# Antibody Fv variants against a bacterial DUF465 domain-containing protein

The target was a DUF465 domain-containing protein from bacteria.

Target sequence: MATLARSCVLLIPPTAKQEDATMQSAHLTALEAKHATLDRQISVETHRPAPDQSLLSSLKKRKLQVKQEISSL

Starting Fv, numbered sequentially along each chain: VH: QVQLVQSGAEVKKPGSSVKVSCKASGGNFDNDRIHWVRQAPGQGLEWIGRIIHVYDIINYNQKFKGRATITADKSTSTAYMELSSLRSEDTAVYYCARSTEEHFLYVRYWGQGTLVTVSS VL: QIQLTQSPSSLSASVGDRVTITCSASSSVKYIYWYQQKPGKAPKAWIYYTSNLASGVPSRFSGSGSGTDYTLTISSLQPEDFATYYCQQHYKGIFTFGGGTKVEIK

Folding the sequences together gives this model.
Amino acid sequence: MATLARSCVLLIPPTAKQEDATMQSAHLTALEAKHATLDRQISVETHRPAPDQSLLSSLKKRKLQVKQEISSL
Amino acid sequence: QVQLVQSGAEVKKPGSSVKVSCKASGGNFDNDRIHWVRQAPGQGLEWIGRIIHVYDIINYNQKFKGRATITADKSTSTAYMELSSLRSEDTAVYYCARSTEEHFLYVRYWGQGTLVTVSS
Amino acid sequence: QIQLTQSPSSLSASVGDRVTITCSASSSVKYIYWYQQKPGKAPKAWIYYTSNLASGVPSRFSGSGSGTDYTLTISSLQPEDFATYYCQQHYKGIFTFGGGTKVEIK
């Protein structure tokens, strides 16, 4: 019964322009999740007794790349 | 209820700086975008820039890069726009405006505007 | 930077007239957004994603277009529609506004 309630979402497809805007929102959400994951990984490594500086540099570079993608949206 | 309340009108001399504040209430301050838009007397709207506070992402209209500085303070939910090296051409009403994370391609909410007059 | 050219810059029309405002982009854009501004007031979001009316906008307003050419149409002009209308686009984190179209009631 709970499954049927979840499947009652409106089935009218969005217009082409509405559909493209929905894809932009999903893309932003994915980038934000990636940024949060990278942020957490950097925090964990930074708090280790002997942080791996090569890993930190790589993680920070990836985080910056994600931030630049968010900036362009 | 989403609201943007701006600081009061200012009169400035050429060569000085002005810093306009924009206190946001309601919505999600961290993820929403705060824009700055100005309008000279009898003129159209001119976009200055936008901040996404949670990521420290700031985009500027290239015309204002080097003179405009957009910042935000999470603890007070307040955005700021500072314009330096003021000229008479900078006389305008300065608006802050807000786009939501869900509808980030346009602005939905506008502040009341702040008149900045630059005269000798 | 993409430039938006609105025309006409101003117009005067009678109550009940059909009014069309154009917004032309210097290169192809995906969406145009429209704002209404009354004298002494901040702009209000009016039409988003080219054709969707913002909350509270009367159904006499419509938006259309694609590529470089976009329009805002008022099917039957009312006295409360006296305002300046601005189009806007976004590209790679940069917003650009058109020059505005002032609509006056005869």

All structures and effects on binding were computed, and none was tested experimentally.

## Heavy-chain loops along the target helices

The first candidate, heavy N59F + E101H + F104I, likely made a far looser binder than the starting design, which remained the running best. Originally, heavy N59 in CDR-H2 hydrogen-bonded to target S71. In CDR-H3, heavy E101 lay near the like charge of target E32, and heavy F104 rested against target Q24, L28 and L73. The variant could not be placed reliably, and no single mutation could be blamed.

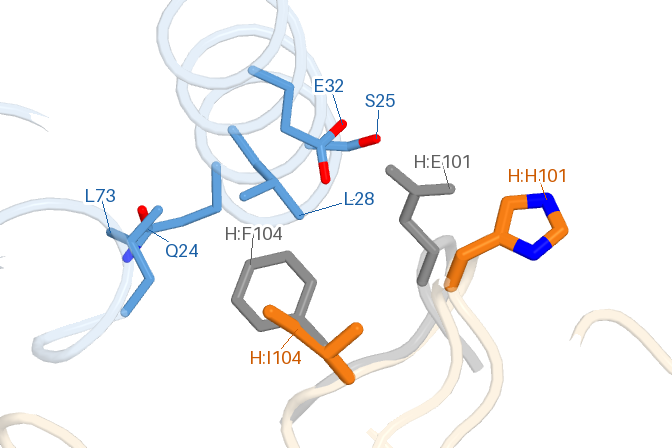
Heavy F104I + E101H is overlaid on the earlier pose, with old side chains gray, new ones orange, and target Q24, S25, L28, E32 and L73 blue. Each close-up shows one of several predicted models, with close polar atoms joined by dashes; the text goes by what most predictions agree on, which may be fewer bonds.

According to the model, heavy R33V + light G93N greatly decreased binding. Heavy R33 in CDR-H1 had only grazed target L28, E32 and I70, while light G93 in CDR-L3 had shared a backbone hydrogen bond with target S72. Glycine allows unusual backbone shapes, but the variant's uncertain pose left open whether that mattered.

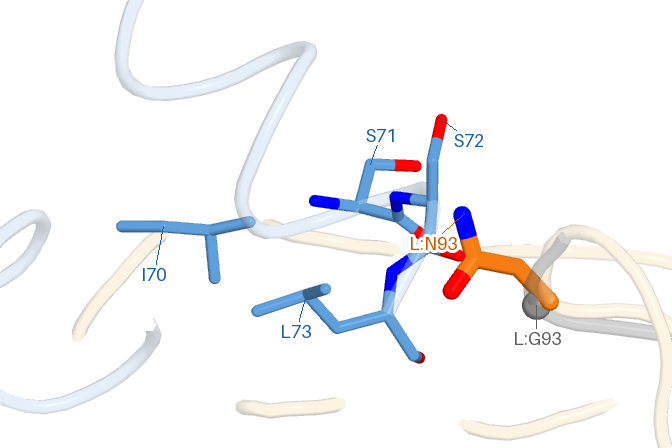
Light G93N is overlaid on the earlier pose beside target I70, S71, S72 and L73.

With heavy F104M alone, the Fv was predicted to bind far more loosely. No dependable pose emerged, but the loss belonged to this one position. Flexible methionine probably could not replace the broad, rigid ring that had covered target Q24, L28 and L73.

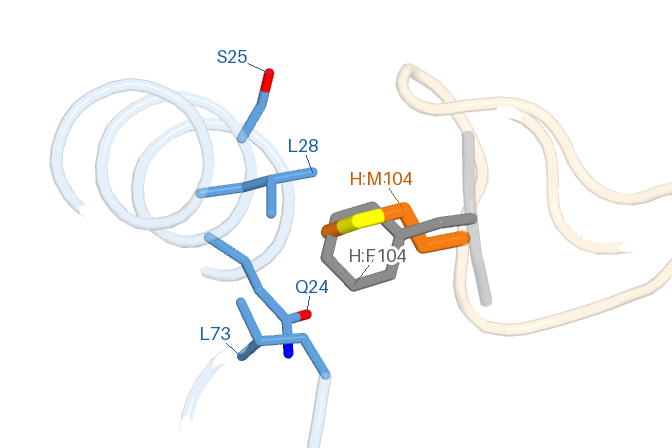
Heavy F104M is shown with target Q24, S25, L28 and L73.

Heavy D56R + I57F, in CDR-H2, likely produced a much looser binder. Heavy D56 had brushed target K67, and heavy I57 had fitted against target K67, I70 and S71. Arginine may have repelled the lysine, or the ring may have fitted poorly, although the new contacts were unresolved.

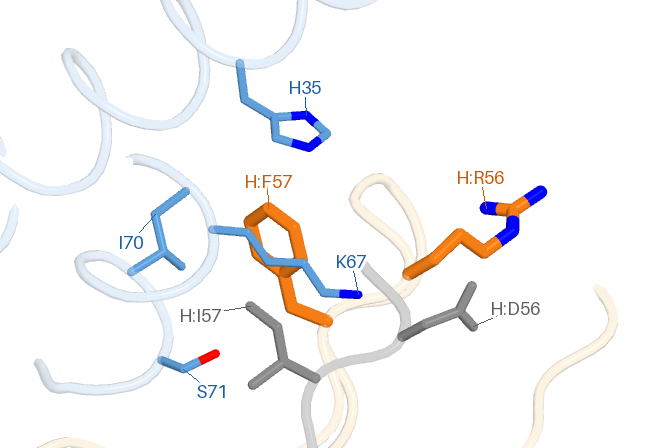
Heavy D56R + I57F is shown with target H35, K67, I70 and S71.

## CDR-H2 and the light-chain edge

In the model, heavy R50W + light Y31P + light T50N decreased binding. Heavy R50 in CDR-H2 had hydrogen-bonded to the backbone of target S71 and L73. Light Y31 in CDR-L1 had bonded to target D20 and the backbone of target K17 and A21, while light T50 in CDR-L2 leaned on that lysine. Losing polar contacts was a plausible cost, which the poorly defined pose could not confirm.

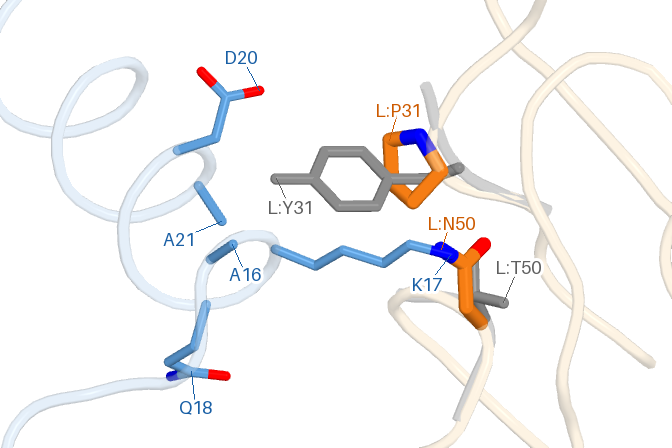
Light Y31P + T50N is overlaid on the earlier pose beside target A16, K17, Q18, D20 and A21.

Carrying heavy D56W + heavy N59Y + light Y31E, the Fv was expected to bind more loosely. These mutations replaced the asparagine that bonded to target S71 and put an acid where tyrosine had met target D20. Added bulk or charge repulsion could have contributed, but the variant's placement was uncertain.

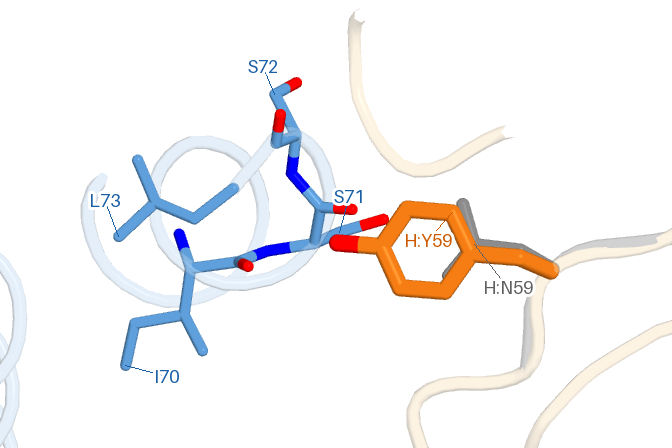
Heavy N59Y is overlaid on the earlier pose beside target I70, S71, S72 and L73.

Heavy D56T + I57L likely loosened binding, so the starting design remained the running best. The pair removed a negative charge near target K67 and shifted the branch point of the side chain lying against target K67, I70 and S71. Without a trustworthy pose or separate mutations, charge and shape could not be disentangled.

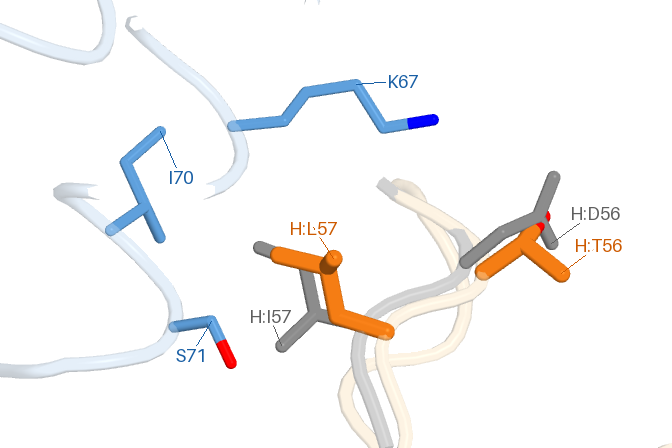
Heavy D56T + I57L is shown with target K67, I70 and S71.

## Around target E32 and K17

According to the model, heavy N31Y + E101A increased binding, and this candidate became the running best. Heavy N31 in CDR-H1 had made no lasting contact, whereas tyrosine lay against target E32. Heavy A101 only grazed target L28, but it removed the acid beside target E32. New packing, relief of repulsion or both could have explained the gain.

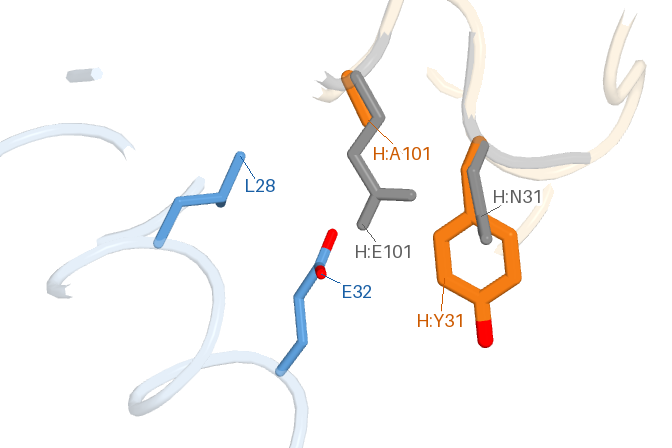
Heavy N31Y + E101A is shown with target L28 and E32.

Once heavy Y55Q + light Y31F was introduced, the Fv was predicted to bind far more loosely. Heavy Y55 in CDR-H2 had nestled against target E32, H35 and I70, with its backbone bonded to target K67. Glutamine removed that ring, while light F31 lacked the hydroxyl for bonding to target K17 and A21. Either loss might have mattered, and no reliable pose distinguished them.

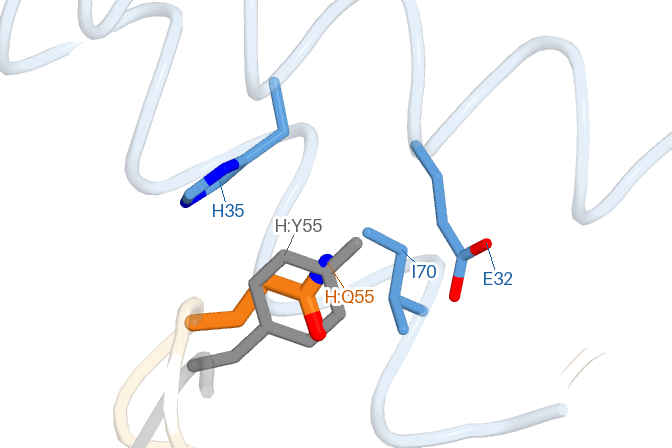
Heavy Y55Q is shown with target E32, H35 and I70.

Heavy R33Y + R50G + F104P likely made a far looser binder than the running best. Its arrangement on the target was unclear. Losing the heavy F104 ring was a plausible cause, given the earlier methionine result, but glycine also removed the side chain that bonded to target S71 and L73, and tyrosine replaced an arginine near target E32.

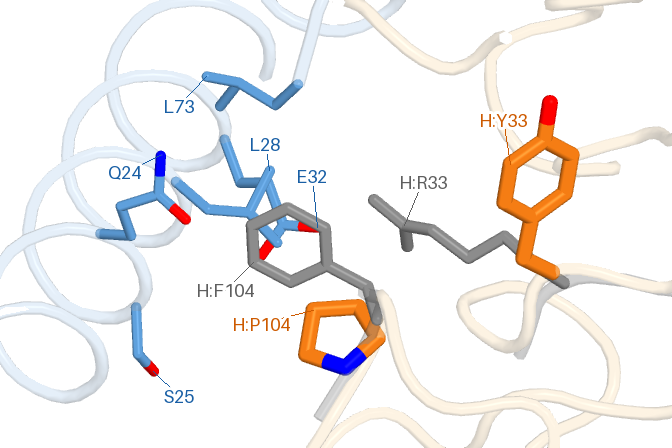
Heavy R33Y + F104P is overlaid on the earlier pose beside target Q24, S25, L28, E32 and L73.

In the model, heavy Y31N + heavy E102Q + light Y31N left binding about the same, and it was not carried forward. Heavy N31 gave up the packing against target E32, and heavy Q102 in CDR-H3 skimmed target S25 as glutamate had. Light N31 lost the tyrosine's hydrogen bonds but stayed against target K17, which gained a bond to the backbone of light K30. Neither tyrosine therefore appeared indispensable, hinting that heavy E101A had mattered in the earlier gain.

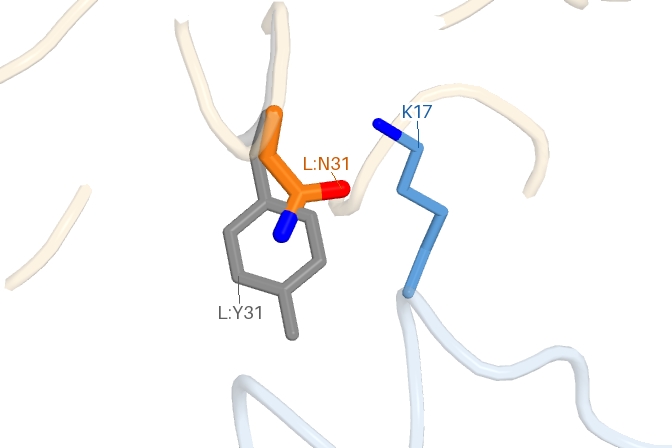
Light Y31N is shown beside target K17, with the old binder overlaid on the new pose.

## The target's C-terminus and the neighboring helix

With light H90N in CDR-L3, the Fv was predicted to bind more tightly and became the running best. Asparagine kept the hydrogen bond to the backbone of target L73 but dropped histidine's packing there. Heavy N59 gained a bond to the backbone of target S71, while bonds from heavy R50 to target L73 and light G93 to target S72 disappeared. The contacts alone did not explain the gain, though a smaller side chain may have let the terminus settle more comfortably.

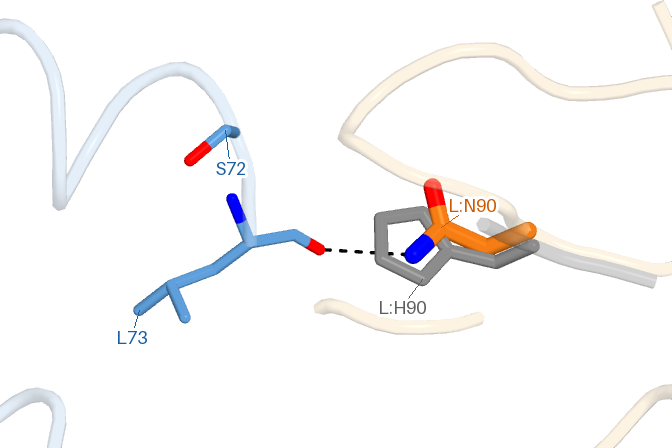
Light H90N is shown with target S72 and L73.

Heavy Y31W + heavy F104I + light Y31S likely gave a looser binder. Heavy W31 scarcely reached target E32, and heavy I104 kept target L28 and L73 but lost target Q24. Light S31 made no steady contact, and target K17 also lost its contacts with light T50 and framework residue light G65. The cost may thus have been spread across both chains.

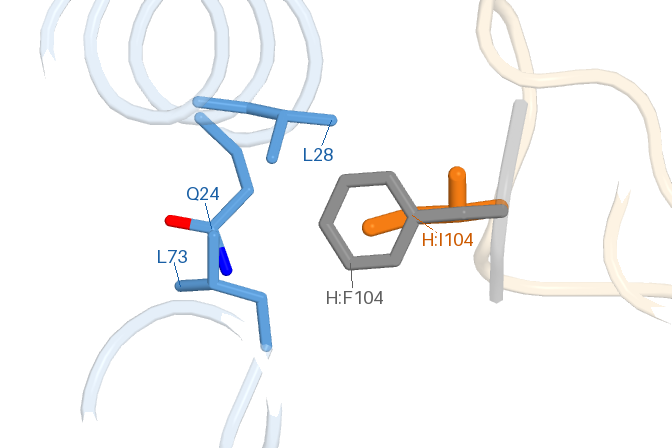
Heavy F104I is shown with target Q24, L28 and L73.

According to the model, heavy Y31R + R50K + A101W increased binding, and all three mutations were carried forward. Heavy R31 formed a salt bridge with target E32 and a hydrogen bond to target T29. Heavy K50 lost arginine's bond to target S71, and heavy W101 only brushed target S25, L28 and T29. Elsewhere, heavy Y55 gained a hydrogen bond to target E32, and light Y31 one to target D20. Bonds involving backbone were lost between heavy N59 and target S71, light Y31 and target A21, and light G65 and target K17. Charge pairing was an attractive explanation, although no candidate isolated it.

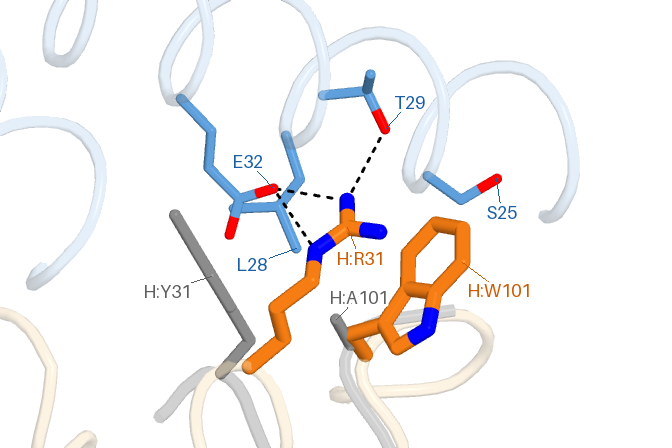
Heavy Y31R + A101W is shown with target S25, L28, T29 and E32.

Once light N90W was introduced, the Fv was expected to bind more loosely. Tryptophan kept the hydrogen bond to target L73 and added packing, while light S51 gained a bond to target K17. Light G93 switched its backbone bond from target L73 to target S72, the partner it had with histidine at light 90. Both rings may have held the terminus in a less favorable position.

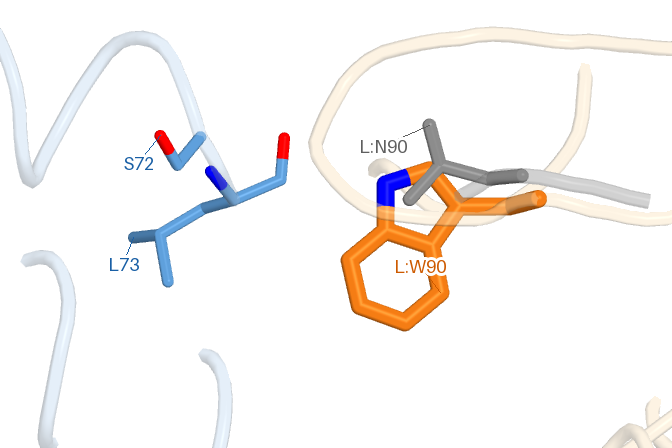
Light N90W is shown with target S72 and L73.

Heavy R31K + F104M likely made a far looser binder than the running best. Lysine kept the salt bridge with target E32 but lost the bond to target T29, and methionine kept target L28 and L73 but lost target Q24. Heavy K50 gained a bond to the backbone of target S71, and light G93 again switched to target S72. The result echoed heavy F104M alone, so the lysine's share remained unknown.

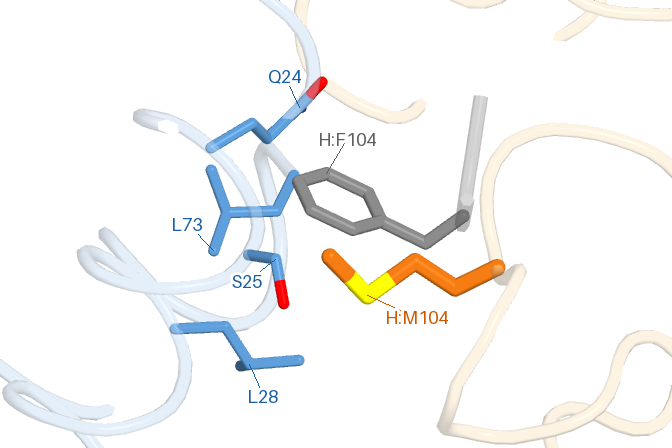
Heavy F104M is shown against target Q24, S25, L28 and L73.

## The interface as a whole

The best design of the series differed from the start by heavy N31R + heavy R50K + heavy E101W + light H90N. It ranked far above the start in predicted binding, and its interface was modeled with moderate confidence.

Final Fv: VH: QVQLVQSGAEVKKPGSSVKVSCKASGGNFDRDRIHWVRQAPGQGLEWIGKIIHVYDIINYNQKFKGRATITADKSTSTAYMELSSLRSEDTAVYYCARSTWEHFLYVRYWGQGTLVTVSS VL: QIQLTQSPSSLSASVGDRVTITCSASSSVKYIYWYQQKPGKAPKAWIYYTSNLASGVPSRFSGSGSGTDYTLTISSLQPEDFATYYCQQNYKGIFTFGGGTKVEIK

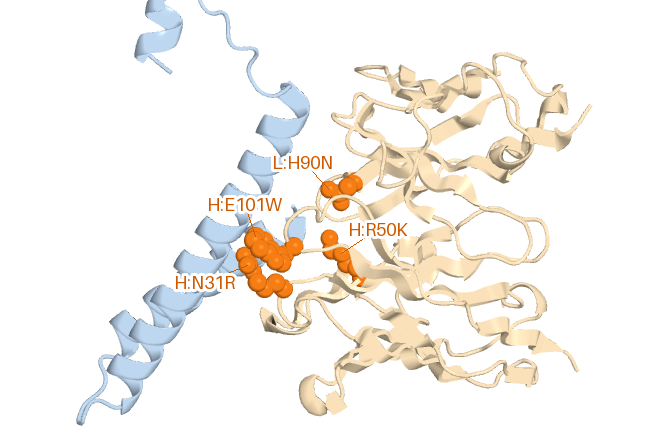
The whole complex shows the target in pale blue, the binder in pale orange, and side chains that differ from the start as orange spheres.

The predictions most clearly favored phenylalanine at heavy 104, spanning target Q24, L28 and L73, and a compact hydrogen-bonding asparagine at light 90, beside the target's terminus. Around acidic target E32, they favored designs with arginine at heavy 31 and an uncharged residue at heavy 101, though that evidence came from combined mutations.

With the same caveat, they favored keeping aromatic heavy Y55, branched heavy I57 and polar heavy N59 along the target's C-terminal helix, and glycine at light 93. Light 31 appeared to need a side chain that stayed against target K17, as tyrosine and asparagine did. The predictions argued against replacing the heavy F104 ring with an aliphatic side chain, placing an acid beside target E32, or putting a ring at light 90 for the sake of extra packing.